# Antibody Fv designs against a DUF3006 domain-containing protein from Eubacteriales

Target sequence: MIVVVDRFEGKFAVIEFPDRTTKDVPLDNLPSSLKPGDCLLFDDGKYSVAPEETEKRKAIIRDMMKSMWSDK

Starting Fv, with heavy (H:) and light (L:) chains each numbered sequentially and target residues left unprefixed: VH: QVKLVQSGAEVKKPGASVKVSCKASGYTSDIEISAWVRQAPGQGLEWIGEILIDEGKTNYAQKFQGRATMTADTSTSTVYMELSSLRSEDTAVYYCARLFLGFPIEEVWGQGTTVTVSS VL: DIQMTQSPSSLSASVGDRVTITCQASQDIGLSLNWYQQKPGKAPKLLIYYADILQSGVPSRFSGSGSGTDYTFTISSLQPEDIATYYCQQYDRSPHTFGGGTKVEIK

Every structure and binding outcome described here was predicted by computation, not measured.

## Contacts along the target helix

The first design combined L to I at position H:52 with I to S at position H:105. The leucine had packed against M65 and M68, and the isoleucine against I60 and M64. It scored far below its parent, the starting Fv, and had no reliable pose. Serine probably covered the hydrophobic helix face poorly, though the altered branching at H:52 may also have mattered.

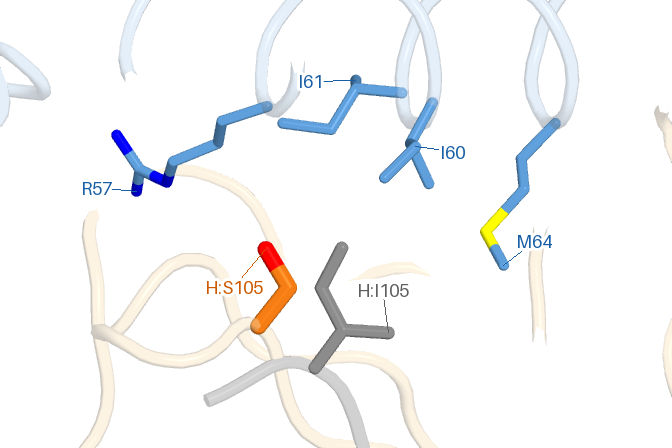
I to S at position H:105 near R57, I60, I61 and M64, with the old side chain gray, the new one orange and target residues blue. The close-ups each come from a single predicted structure, whose polar contacts are dashed; the text counts only contacts that most of the models share.

Next came Y to K at position L:50, in CDR-L2, where the ring lay against K56 and I60. The design scored below the parent, and its placement was uncertain. Lysine may have given I60 less cover while bringing a like charge close to K56.

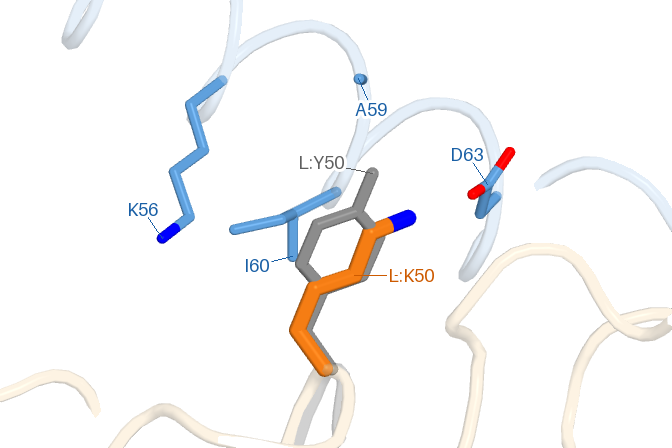
Y to K at position L:50, overlaid on the parent's pose, with K56, A59, I60 and D63.

Another design paired L to D at position H:52, beside M65 and M68, with D to Y at position L:92, which had formed a salt bridge with K66. It scored far below the parent, without a dependable pose. Placing a carboxylate against methionines and removing an ion pair were both plausible costs.

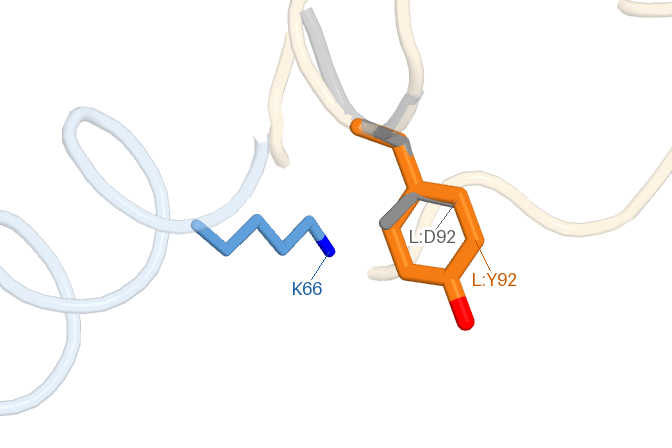
D to Y at position L:92, overlaid on the parent's pose, with K66.

## The strands and the light-chain edge

F to M at position H:103 was tested with Y to F at position L:50. The CDR-H3 phenylalanine had touched I2, V3, V4, E16, F17 and P18, and the tyrosine K56 and I60. The pair scored below the parent. H:M103 kept only V4, while L:F50 touched I60 and D63. Hydrogen bonds appeared from H:E50 to S67 and L:S32 to K66, but H:L52 lost M68. Reduced packing on the strands was a likely cause, although neither mutation was isolated.

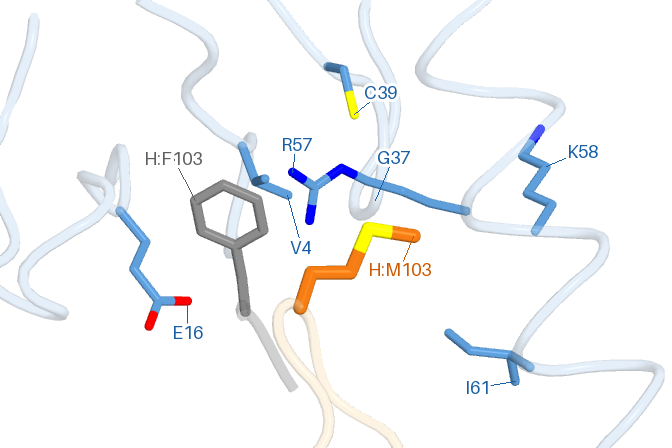
F to M at position H:103, with V4, E16, G37, C39, R57, K58 and I61.

Y to L at position L:50 replaced the ring on K56 and I60 with an aliphatic side chain. This scored below the parent and gave no trustworthy pose. Together with the lysine and phenylalanine designs, it suggested that hydrophobicity alone could not stand in for tyrosine.

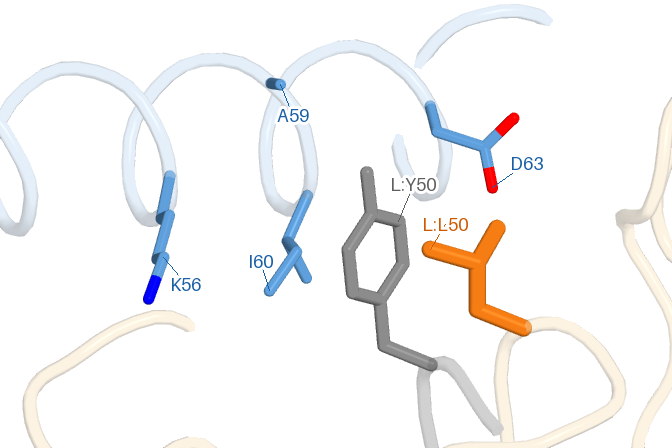
Y to L at position L:50, with K56, A59, I60 and D63.

The next design joined S to N at position L:32 with I to T at position L:53. The serine had hydrogen-bonded to D63, and the isoleucine had rested on K56. It scored above the starting Fv and became the parent. L:N32 kept the bond to D63 and added packing there, L:T53 hydrogen-bonded to K56, and L:D92 stopped packing on K66. Polar partners probably suited these charged helix residues, though the gain could not be assigned to either mutation.

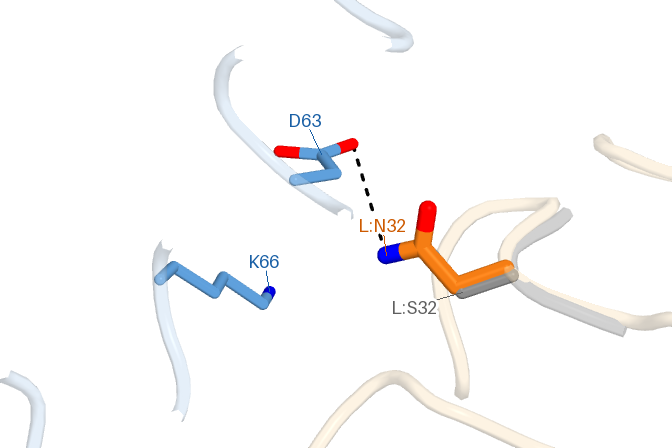
S to N at position L:32, with D63 and K66.

## Around M64 and the end of the helix

E to Q at position H:50 neutralized a CDR-H2 side chain that packed on M68. The design scored above the parent and replaced it. H:Q50 retained M68 and hydrogen-bonded to both the backbone and side chain of S67. H:I33 shifted from M65 to M68, H:K57 lost its bond to the M68 backbone, and L:Y91 lost contact with D63. A neutral group was probably easier to bury beside methionine than a carboxylate.

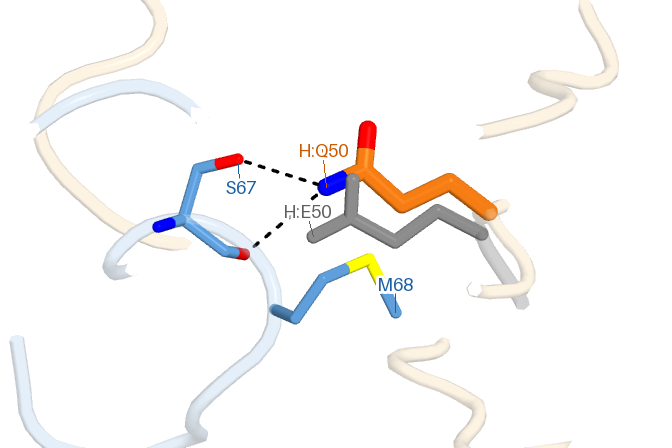
E to Q at position H:50, with S67 and M68.

Y to F at position L:49 removed the hydroxyl from a framework residue lying on I60 and M64. The result scored far below the parent and could not be placed reliably. The hydroxyl appeared important, but the parent's packing contacts did not explain why.

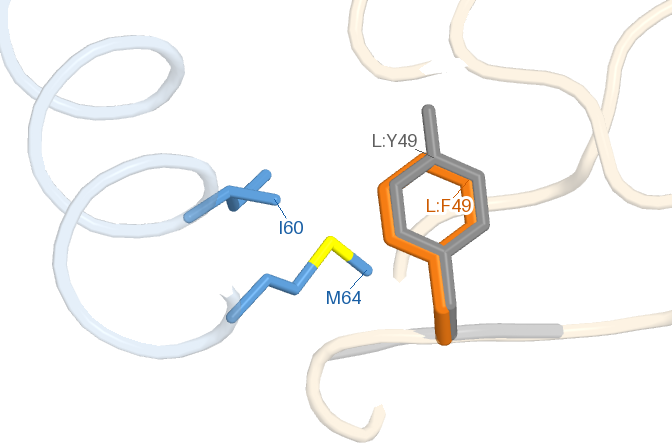
Y to F at position L:49, overlaid on the parent's pose, with I60 and M64.

At position H:57, K to Y changed a residue that packed on M68 and W69. This design scored below the parent. Tyrosine touched the same residues, so contacts alone did not account for the drop; lysine's flexibility or charge may have mattered.

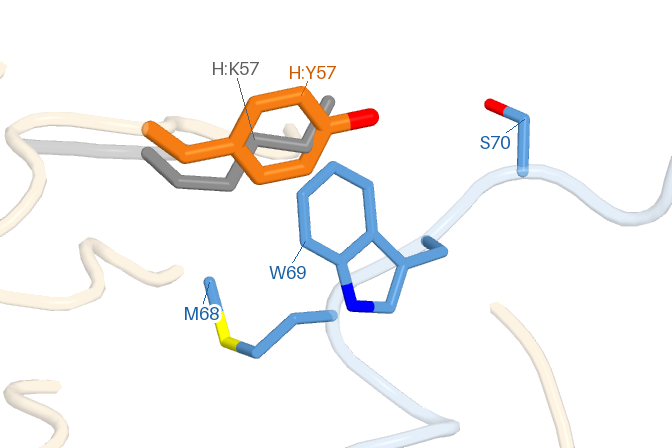
K to Y at position H:57, with M68, W69 and S70.

L to Y at position H:101 was combined with Y to M at position L:49. Both original residues had touched M64, with the leucine also reaching M65 and the tyrosine I60. The combination scored far below the parent, and its pose was unresolved. A ring at H:101 may have crowded the helix, but methionine, like phenylalanine earlier, also lacked the L:49 hydroxyl.

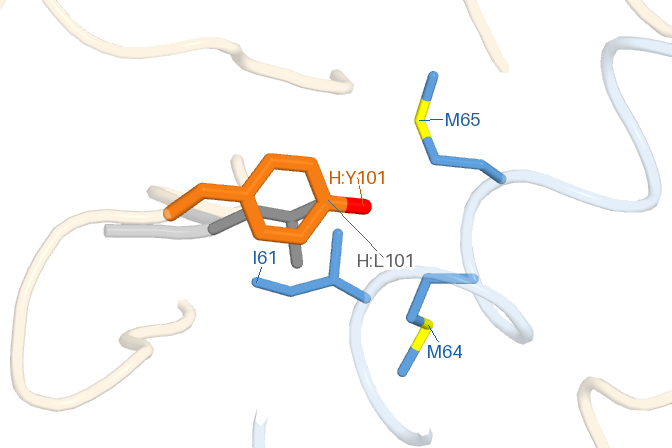
L to Y at position H:101, with I61, M64 and M65.

Q to S at position H:50 shortened the side chain that bonded to S67 and packed on M68. It scored about level with the parent, and glutamine was retained. Serine still touched M68 but made no bonds to S67. The earlier gain therefore probably owed more to removing the charge than to adding hydrogen bonds.

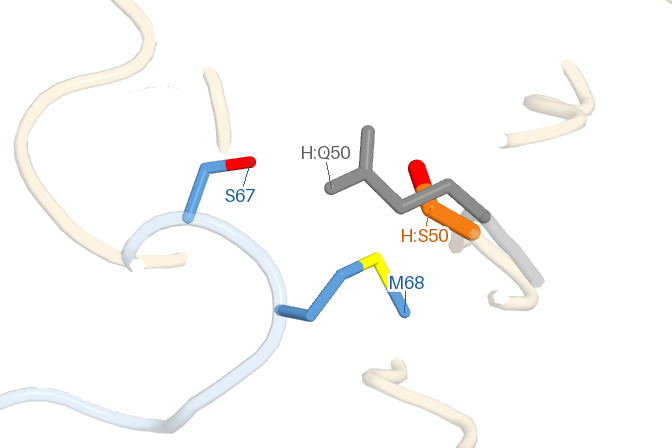
Q to S at position H:50, with S67 and M68.

## CDR-H3 and the flanks of the methionine patch

F to N at position H:100 altered a CDR-H3 residue with no consistent target contact. Scoring above the parent, this design was carried forward. Asparagine only grazed R20, too little to explain the gain. It may have favored the loop's bound shape or removed an unused hydrophobic surface.

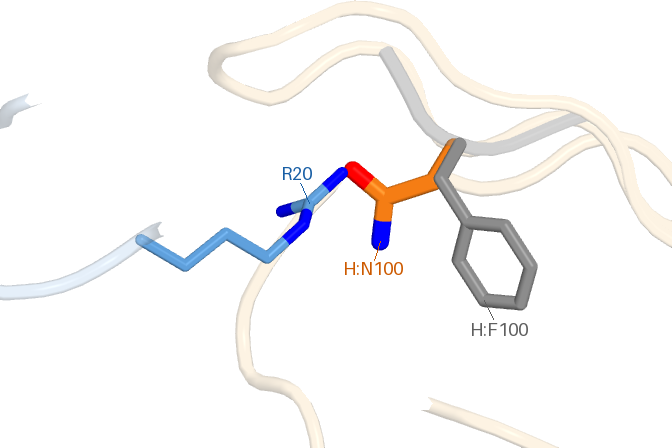
F to N at position H:100, with R20.

K to S at position H:57 shortened the side chain lying across M68 and W69. The design scored below the parent. Serine hardly reached M68 and lost W69, while L:H96 stopped packing on S67. Since tyrosine had kept the contacts and still scored lower, the site seemed to prefer lysine's length together with its flexibility or charge.

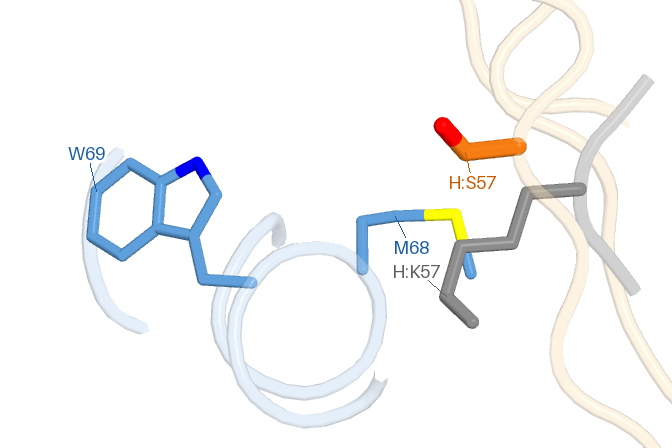
K to S at position H:57, with M68 and W69.

Y to F at position L:91 took the hydroxyl off a CDR-L3 ring that packed on M64. It scored far below the parent. Phenylalanine still touched M64, leaving the drop unexplained by target contacts. The hydroxyl may have helped organize the neighboring binder loops.

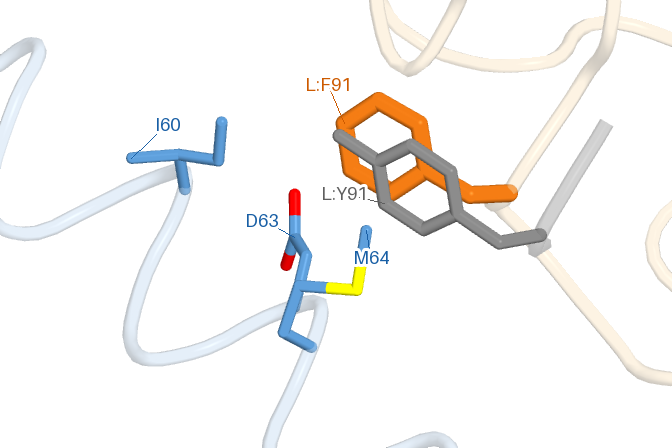
Y to F at position L:91, with I60, D63 and M64.

L to A at position H:52 was paired with L to N at position H:99. These leucines had covered M65 and M68, and M64, respectively. The design scored far below the parent, with no credible pose. Both mutations probably stripped hydrophobic cover from the methionines. Every design that replaced H:L52 had fared this poorly, but each carried a second mutation.

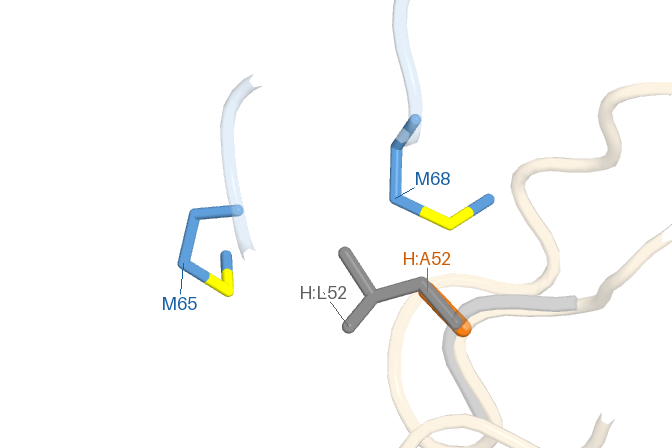
L to A at position H:52, overlaid on the parent's pose, with M65 and M68.

## The resulting interface

The best design carried S to N at position L:32, I to T at position L:53, E to Q at position H:50 and F to N at position H:100. It scored far above the starting Fv, with a confidently predicted interface.

Final sequence: VH: QVKLVQSGAEVKKPGASVKVSCKASGYTSDIEISAWVRQAPGQGLEWIGQILIDEGKTNYAQKFQGRATMTADTSTSTVYMELSSLRSEDTAVYYCARLNLGFPIEEVWGQGTTVTVSS VL: DIQMTQSPSSLSASVGDRVTITCQASQDIGLNLNWYQQKPGKAPKLLIYYADTLQSGVPSRFSGSGSGTDYTFTISSLQPEDIATYYCQQYDRSPHTFGGGTKVEIK

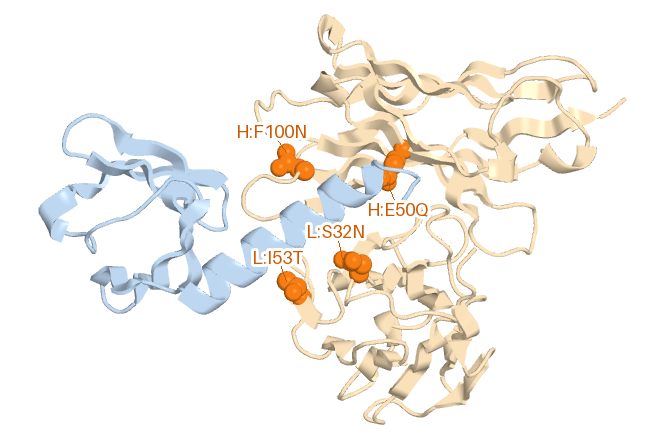
The whole final complex, with the target pale blue, the binder pale orange and side chains that differ from the start as orange spheres.

The predictions favored hydrophobic cover for the helix face of I60, M64, M65 and M68, supplied by H:I33, H:L52, H:L99, H:L101 and H:I105, with tyrosines at L:49, L:50 and L:91. The aromatic H:F103 spanned the neighboring strands and P18, while the backbone of H:101 and H:102 hydrogen-bonded to R57.

Around that core, the models favored a neutral polar residue at H:50, lysine at H:57, asparagine at H:100, and L:N32 and L:T53 together facing D63 and K56. Acidic residues met the basic rim: H:D30 and H:E106 paired with R20, L:D52 with K56, and L:D92 with K72.

The clearest changes to avoid in these predictions were removing the hydroxyl at L:49 or L:91, replacing L:Y50 or H:K57, and restoring the negative charge at H:50. Shrinking the core hydrophobic residues or making them polar also looked unfavorable, though that evidence came only from paired mutations.